Client: The target is the plasmid stabilization system protein from Pirellulales: MAKVVWSEEALDWMQLIDSYLGEVSPQAAVRTLEGILQQVEMLGDHPRIGGRLPKWDPREVRSKLYGKYQIIYEVDADDGVRVLAVIHGAMDIRRMRF

The starting minibinder is: MKKDREKLYELIKELISELREYQFFKERKGSKKGSKKAKKTKKKVLRLIKKIYNEINISDISEQLKEIIKEFVEAVLKKFGFSEEEVEFVELQ

Co-folded model of the target and the binder:
């Protein structure tokens, strides 16, 4: 299994999701947190399962869908995974910087 | 089993909420009330960290997922200004 690390921006997104959902449905916030963490585990096992985002080439940046969310992550030379963001599917990733 | 797993994620959510409160009061330490609240919130955060690691140890989840969760919690704590020594100290308790 490859190493997984979290960027500060990804942590910001996780906090926003938790804050928003937690106010509306604490149970939904818990399930979403659990689901996202389980998806990140899958990325550690299969780093290239998400579709490549060529905009950041030569950096290998990929996107994996999870429900209404996109997990944006980078694969390094040792197949390690760095989670860059967890965004709502309707948001425009073209404006993001990693 | 399911209830134990749900408990772990509930504690992590509570930790995130307490860290946001800690940051809020930490940024307002110019008042006596703000400084006192920041200290109280920090103590609650430290207790939550211990509870989370205990729950990870008893949870029916893969060892890989345990590592992912630990890395996430540690990264969140570092983001909010907790030193590696503070995090490691609680982990060893």
């Amino acid at each position: 299994m490859a190493k997984v690390v979290w960027s500060e921006e990804a942590l910001d997104w996780m906090q926003l999701i938790d804050s928003y959902l937690g106010e509306v449905s604490p149970q939904a916030a818990v399930r979403t947190l659990e689901g996202i963490l389980q998806q990140v585990e899958m990325l550690g096992d299969h780093p290239r399962i998400g579709g490549r985002l060529p905009k950041w080439d030569p950096r290998e940046v990929r996107s994996k869908l999870y429900g209404k969310y996109q997990i944006i992550y980078e694969v390094d030379a040792d197949d390690g995974v760095r989670v860059l963001a967890v965004i709502h599917g309707a948001m425009d990733i073209r404006r993001m910087r990693f | 089993m399911k209830k134990d797993r749900e408990k772990l994620y509930e504690l992590i959510k509570e930790l995130i909420s307490e860290l946001r409160e800690y940051q809020f009061f930490k940024e307002r330490k110019g008042s006596k009330k703000g400084s006192k609240k920041a200290k109280k919130t920090k103590k609650k955060v430290l207790r939550l960290i211990k509870k989370i690691y205990n729950e990870i140890n008893i949870s029916d989840i893969s060892e890989q997922l345990k590592e992912i969760i630990k890395e996430f919690v540690e990264a969140v704590l570092k983001k909010f200004g907790f030193s590696e020594e503070e995090v490691e100290f609680v982990e060893l308790q």

Consultant: Every structure and binding effect here is inferred by computation, not observed.

Client: Do E10H and L65V together compromise recognition of the target?

Consultant: Yes, severely: the pair is predicted to leave no reliable binding mode. Originally, binder Glu10 touches target Val30, while binder Leu65 lies against target Gln38 and Glu41. Valine is shorter and less suited to helices, but neither mutation can be blamed individually.

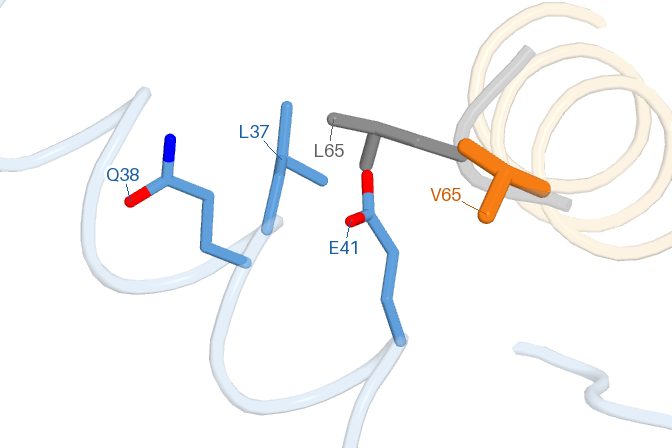
L65V beside target Leu37, Gln38 and Glu41, with the old side chain gray, the new one orange and target residues blue. Here and below, any dashes link polar atoms that lie close in one sampled model; the text follows the consensus of the predictions, so the two can differ.

Client: Would A75F hurt the binder's grip?

Consultant: Yes, predicted binding weakens, and the binder's placement becomes uncertain. Ala75, in its third helix, sits against target Leu11, probably with too little room for a ring.

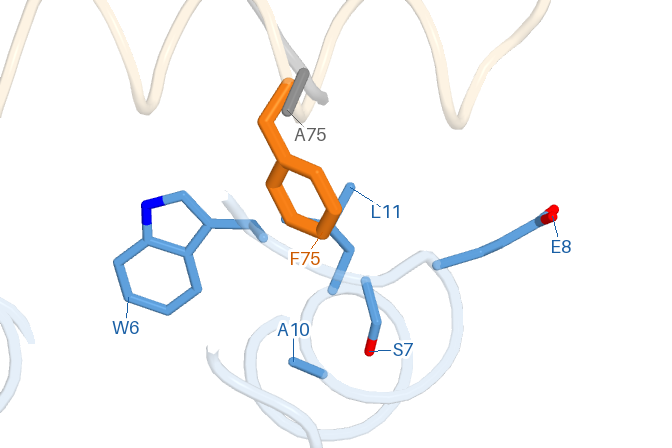
A75F laid onto the earlier pose, near target Trp6 and Leu11.

Client: What is your verdict on Y9W: help, hindrance or neither?

Consultant: A major predicted hindrance. Tyr9, in the binder's first helix, rests on target Leu33, Glu34 and Leu37. Tryptophan yields no convincing complex, perhaps because its double ring is too broad for that spot.

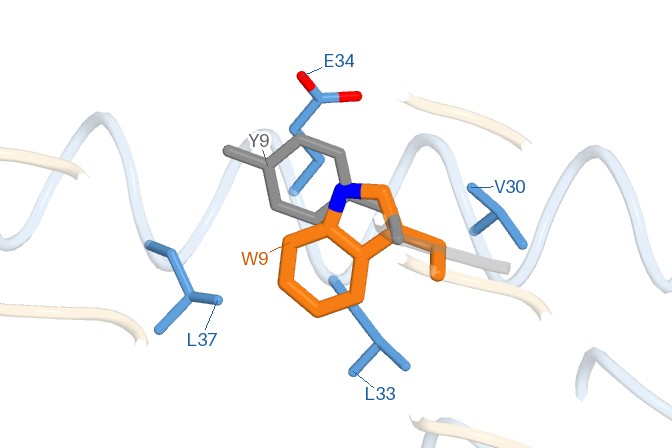
Y9W with target Leu33, Glu34 and Leu37.

Client: Does F80Y improve complementarity at the interface?

Consultant: Yes, predicted binding improves greatly. Binder Phe80 merely leans on target Gln15, whereas tyrosine hydrogen-bonds to it, plausibly because a hydroxyl suits that polar amide. Binder Lys13 also gains a salt bridge to target Asp18, though some packing elsewhere is lost. This variant becomes the baseline.

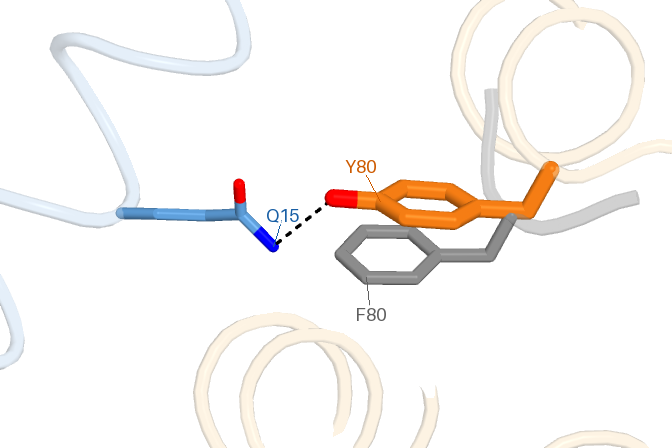
F80Y with target Gln15.

Client: Is A75P an upgrade over that baseline?

Consultant: No, a steep predicted downgrade, with no dependable docking. Proline lacks the backbone hydrogen a helix needs, so it may distort the stretch where binder Ala75 meets target Leu11.

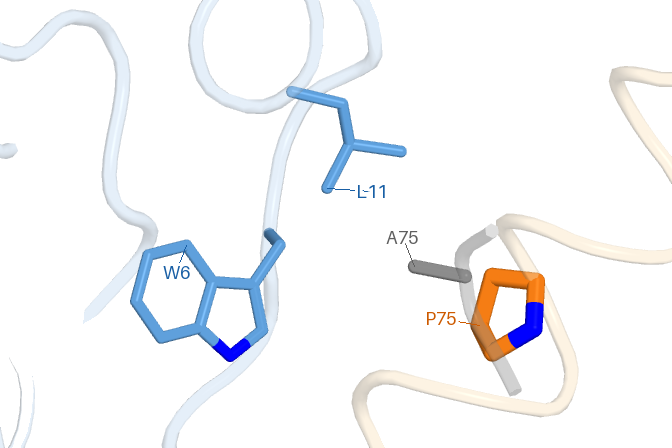
A75P laid onto the earlier pose, near target Trp6 and Leu11.

Client: Does Q64W compromise recognition?

Consultant: Yes, badly, in the prediction. Binder Gln64 touches target Met1 and Glu41, but with tryptophan no trustworthy arrangement emerges. A rigid, bulky ring may fit poorly where a flexible polar chain sits.

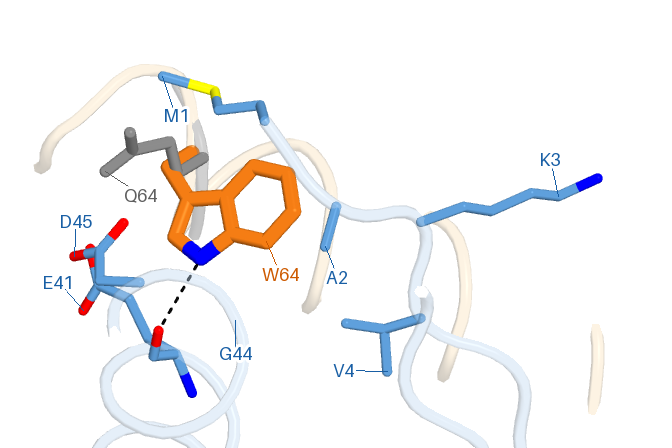
Q64W near target Met1, Glu41 and Asp45.

Client: Would F72Y loosen the grip?

Consultant: No, binding is expected to hold steady. Like binder Phe72, tyrosine nestles against the target's hydrophobic Trp6, Leu11 and Met14, and it also reaches Leu33 and Leu37. Losses at binder Lys13 and Ile16 may offset that gain. The baseline keeps phenylalanine.

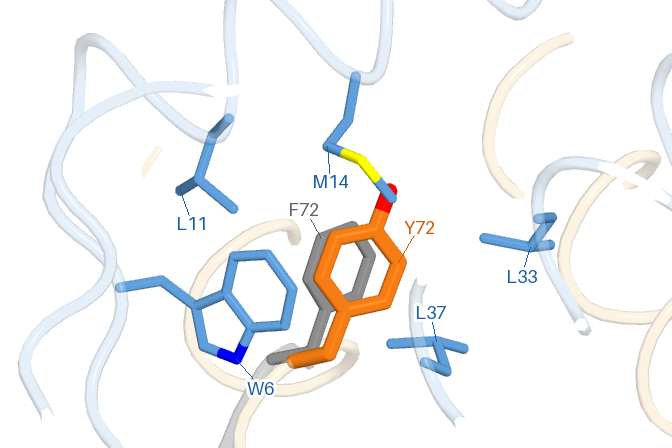
F72Y among target Trp6, Leu11, Met14, Leu33 and Leu37.

Client: Is L65M a help, a hindrance or neither?

Consultant: A predicted help, and it joins the baseline. Binder Leu65 currently covers target Leu37 and Glu41; methionine keeps both and adds Gln38. Its longer, unbranched chain probably follows this helical surface more closely.

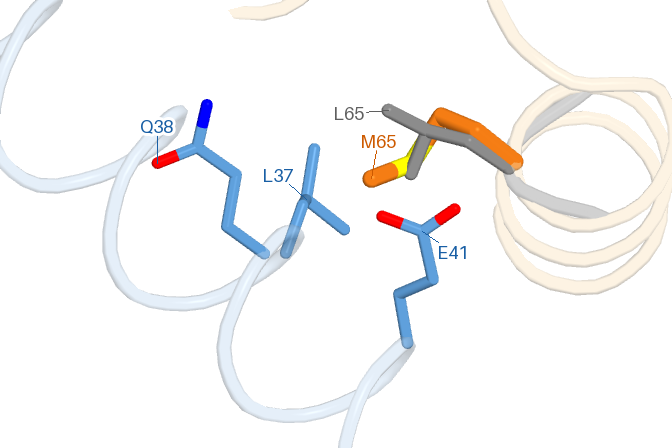
L65M against target Leu37, Gln38 and Glu41.

Client: Does K79Y make for a better fit?

Consultant: No, modelled binding is much worse, without a credible placement. Binder Lys79 runs along target Glu8 and Leu11 and forms a salt bridge with Asp12. Tyrosine removes the charge and adds bulk, and this variant alone cannot separate those effects.

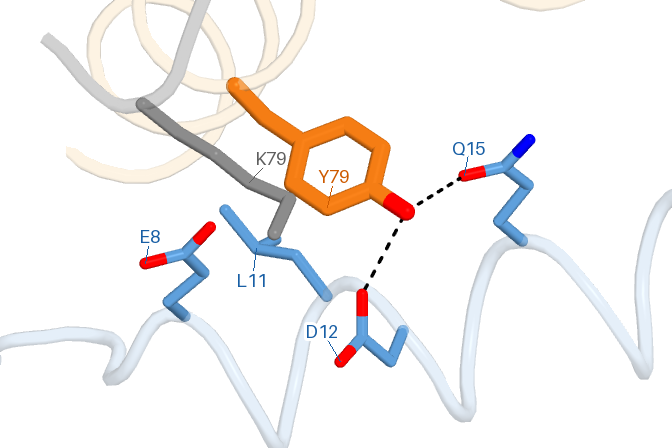
K79Y near target Glu8, Leu11 and Asp12.

Client: Is E67A an upgrade?

Consultant: No, it's predicted to be a sideways move. Neither glutamate nor alanine at binder position 67 touches the target consistently, so little seems at stake here. Glu67 stays.

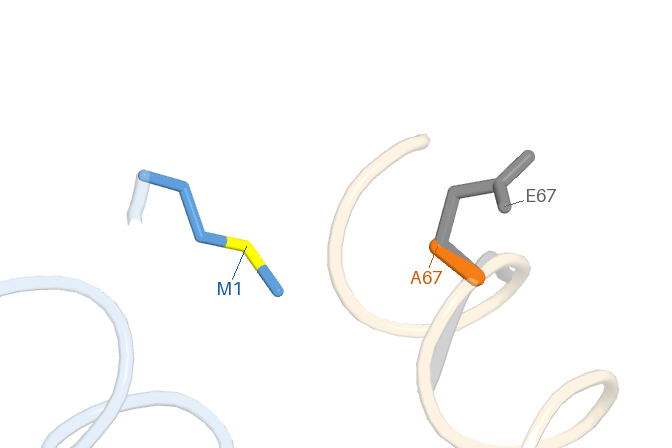
E67A with target Met1.

Client: Does M65H impair recognition?

Consultant: Yes, predicted recognition falls sharply. Histidine retains methionine's contacts with target Leu37, Gln38 and Glu41, even adding a hydrogen bond to Glu41, so the local contacts don't explain it. Changes elsewhere may contribute: binder Ser62 loses its hydrogen bond to target Glu41, and binder Ser17 its bond to target Asp18.

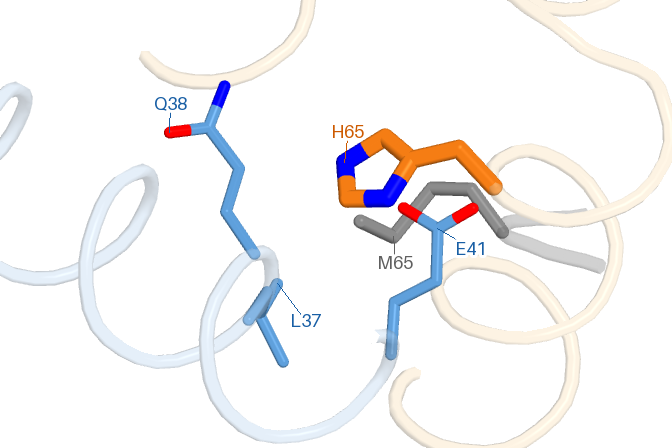
M65H against target Leu37, Gln38 and Glu41.

Client: Would S17M with I68L hurt the grip?

Consultant: Yes, predicted binding weakens drastically, leaving the pose unresolved. In the baseline, binder Ser17 hydrogen-bonds to target Asp18, which methionine's side chain cannot reproduce. Binder Ile68 fits among target Val4, Trp6, Val40 and Glu41, where leucine's different branching might matter. Either mutation could be responsible.

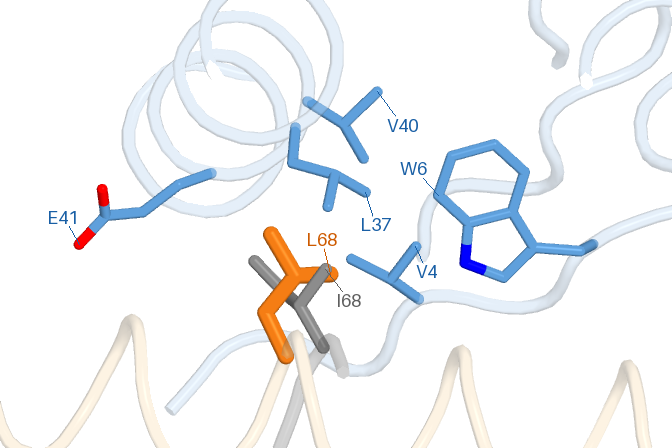
I68L among target Val4, Trp6, Val40 and Glu41.

Client: And your verdict on I68Y?

Consultant: A serious hindrance in the prediction, with no settled binding mode. Binder Ile68 occupies a largely hydrophobic nook between a target strand and helix, and its backbone hydrogen-bonds to target Trp6. Tyrosine probably overfills that space.

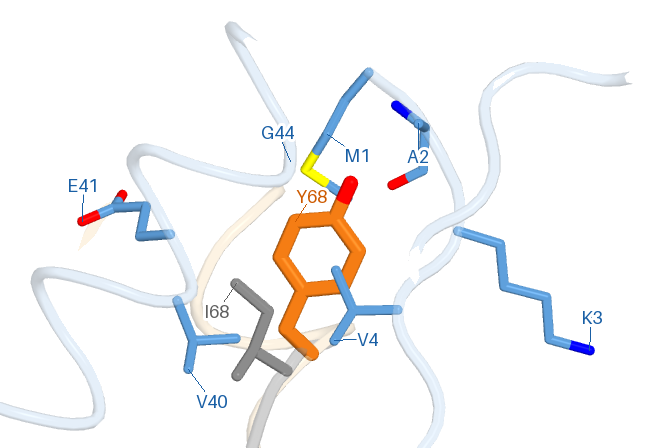
I68Y laid onto the earlier pose, near target Val4, Val40 and Glu41.

Client: Does Q64R improve complementarity?

Consultant: No, computed binding worsens greatly. Arginine still touches target Met1 and Glu41 and gains a salt bridge to Asp45, but loses glutamine's hydrogen bond to the Glu41 backbone. Binder Lys13 and Ile16 also shed contacts, while Tyr9 and Phe72 gain some. The cause is unclear, but a new salt bridge evidently guarantees nothing.

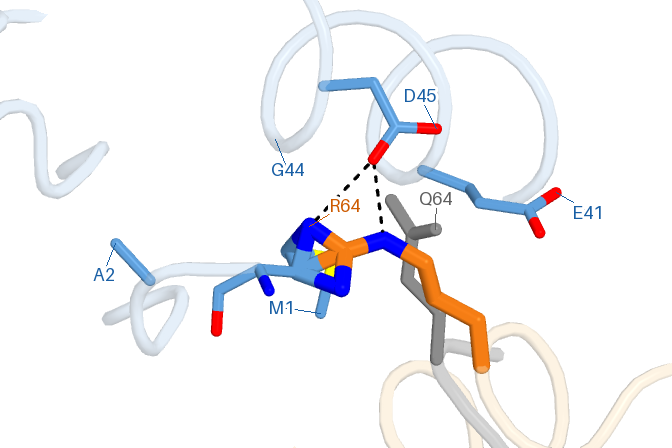
Q64R near target Met1, Glu41 and Asp45.

Client: Is K13D a step up from the baseline?

Consultant: No, a large predicted step down. Binder Lys13 stretches across target Pro26, Ala29 and Val30 and pairs with Asp18. Aspartate keeps only the Val30 packing and puts a negative charge near Asp18, likely turning attraction into repulsion.

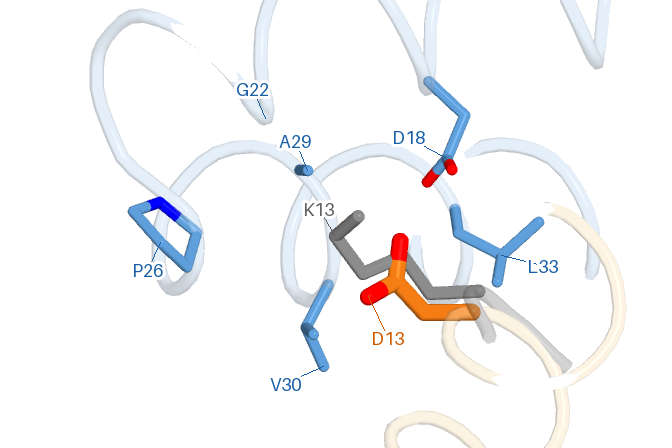
K13D near target Asp18, Pro26, Ala29 and Val30.

Client: Does K13R compromise recognition?

Consultant: No, predicted recognition improves, and the baseline adopts it. Arginine preserves the salt bridge to target Asp18 and the packing on Ala29 and Val30. Its broader charged tip may pair better, though the contacts show no gain: it leaves target Pro26, and binder Ser17 loses its bond to target Asp18.

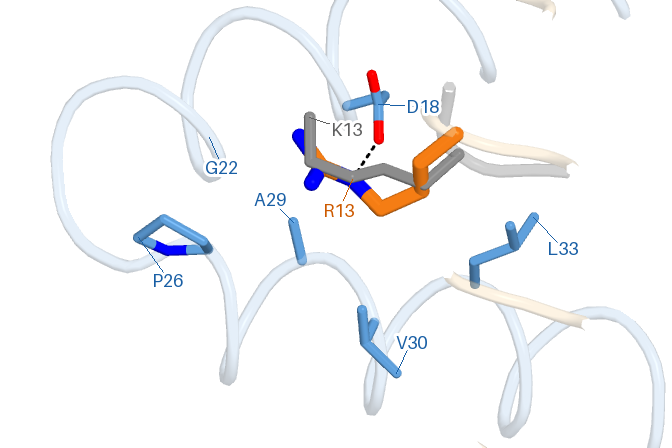
K13R near target Asp18, Pro26, Ala29 and Val30.

Client: Would K79S weaken the grip?

Consultant: No, predicted binding barely moves, so Lys79 stays. Serine gives up the salt bridge to target Asp12 and only grazes Leu11 and Gln15, while binder Ala75 picks up target Trp6. That bridge therefore looks dispensable, suggesting that tyrosine's trouble here comes from bulk.

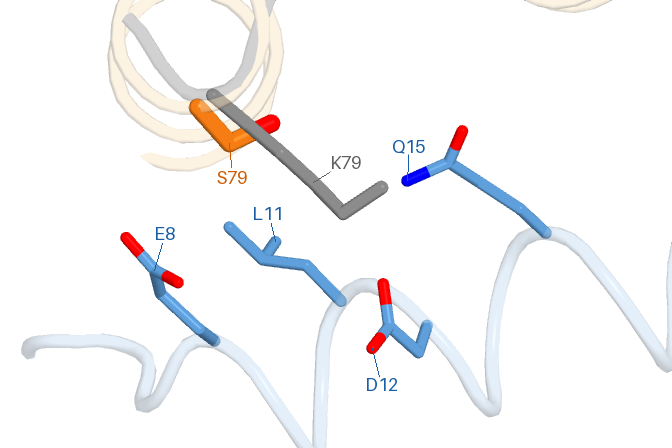
K79S near target Leu11, Asp12 and Gln15.

Client: Where does R13V land: help, hindrance or neither?

Consultant: A strong predicted hindrance. Valine keeps target Ala29 and Val30 and adds Leu33, but loses arginine's salt bridge to Asp18. Together with the aspartate result, this suggests binder position 13 needs a long, positive side chain.

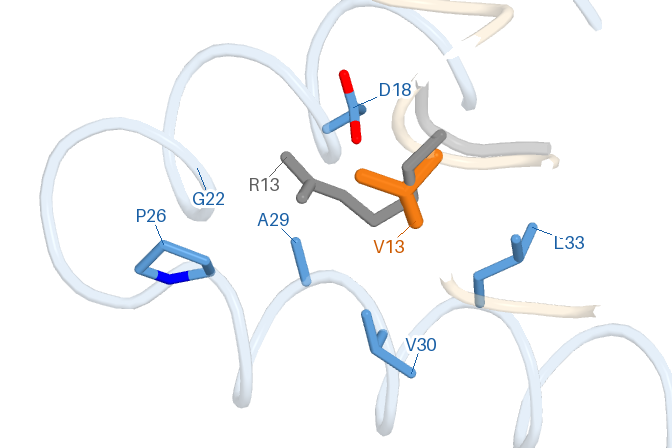
R13V near target Asp18, Ala29, Val30 and Leu33.

Client: Do I68V and E71S together improve the fit?

Consultant: Yes, predicted binding improves, and both are carried forward. Binder Val68 keeps isoleucine's contacts with target Val40 and Glu41, trades Val4 for Trp6, and bonds to Trp6 through its backbone. Where binder Glu71 only brushes the target strand, Ser71 hydrogen-bonds to Trp6 and the Val4 backbone. Smaller side chains may let the helix settle closer, although binder Gln64 loses its bonds to target Glu41 and Asp45. Neither mutation can take the credit alone.

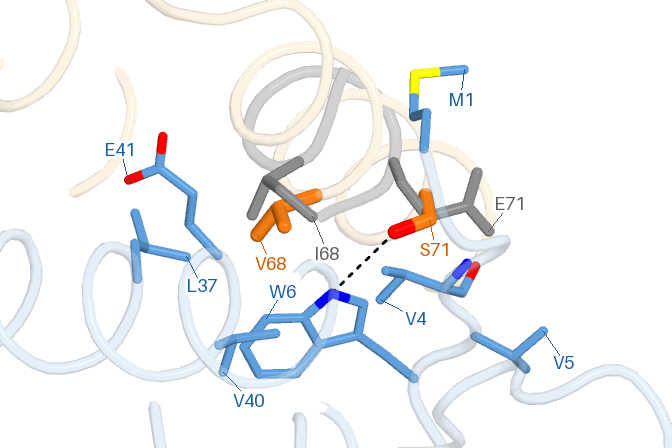
I68V and E71S beside target Val4, Trp6, Val40 and Glu41.

Client: Which design is best overall?

Consultant: The one combining K13R, L65M, I68V, E71S and F80Y. It has a confidently modelled interface and is predicted to bind far better than the start.

Its sequence is: MKKDREKLYELIRELISELREYQFFKERKGSKKGSKKAKKTKKKVLRLIKKIYNEINISDISEQMKEVIKSFVEAVLKKYGFSEEEVEFVELQ

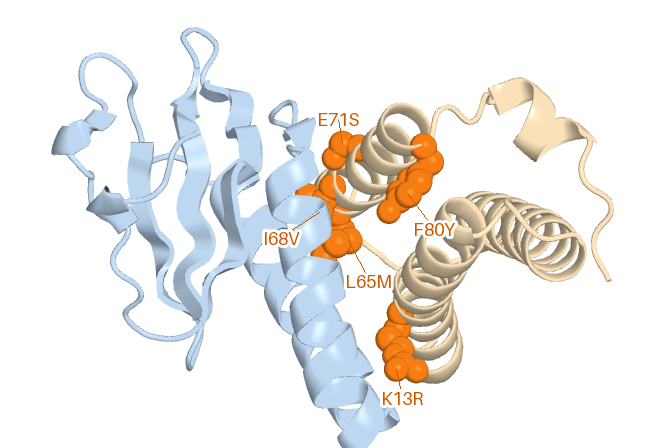
The final complex, with the target pale blue, the binder pale orange and side chains that differ from the start as orange spheres.

Client: So what does this target want from a binder?

Consultant: The predictions favor two helices with a closely fitted hydrophobic center and well-placed polar partners around it. On the binder's first helix, they favor Tyr9 against target Leu37 and a long positive residue at 13, preferably arginine, facing target Asp18. On the third, they favor flexible Met65 along target Leu37, Gln38 and Glu41, and phenylalanine or tyrosine at 72 over target Trp6, Leu11 and Met14. Small Ala75 suits target Leu11, while the binder's Val68 and Ser71, as a pair, suit the target strand. Binder Gln64 is best kept, and Tyr80 supplies a hydrogen bond to target Gln15.

Binder position 67 tolerates alanine and 79 tolerates serine. The predictions argue against tryptophan at 9 or 64, arginine at 64, histidine at 65, aromatic bulk at 68, 75 or 79, proline at 75, and aspartate or valine at 13.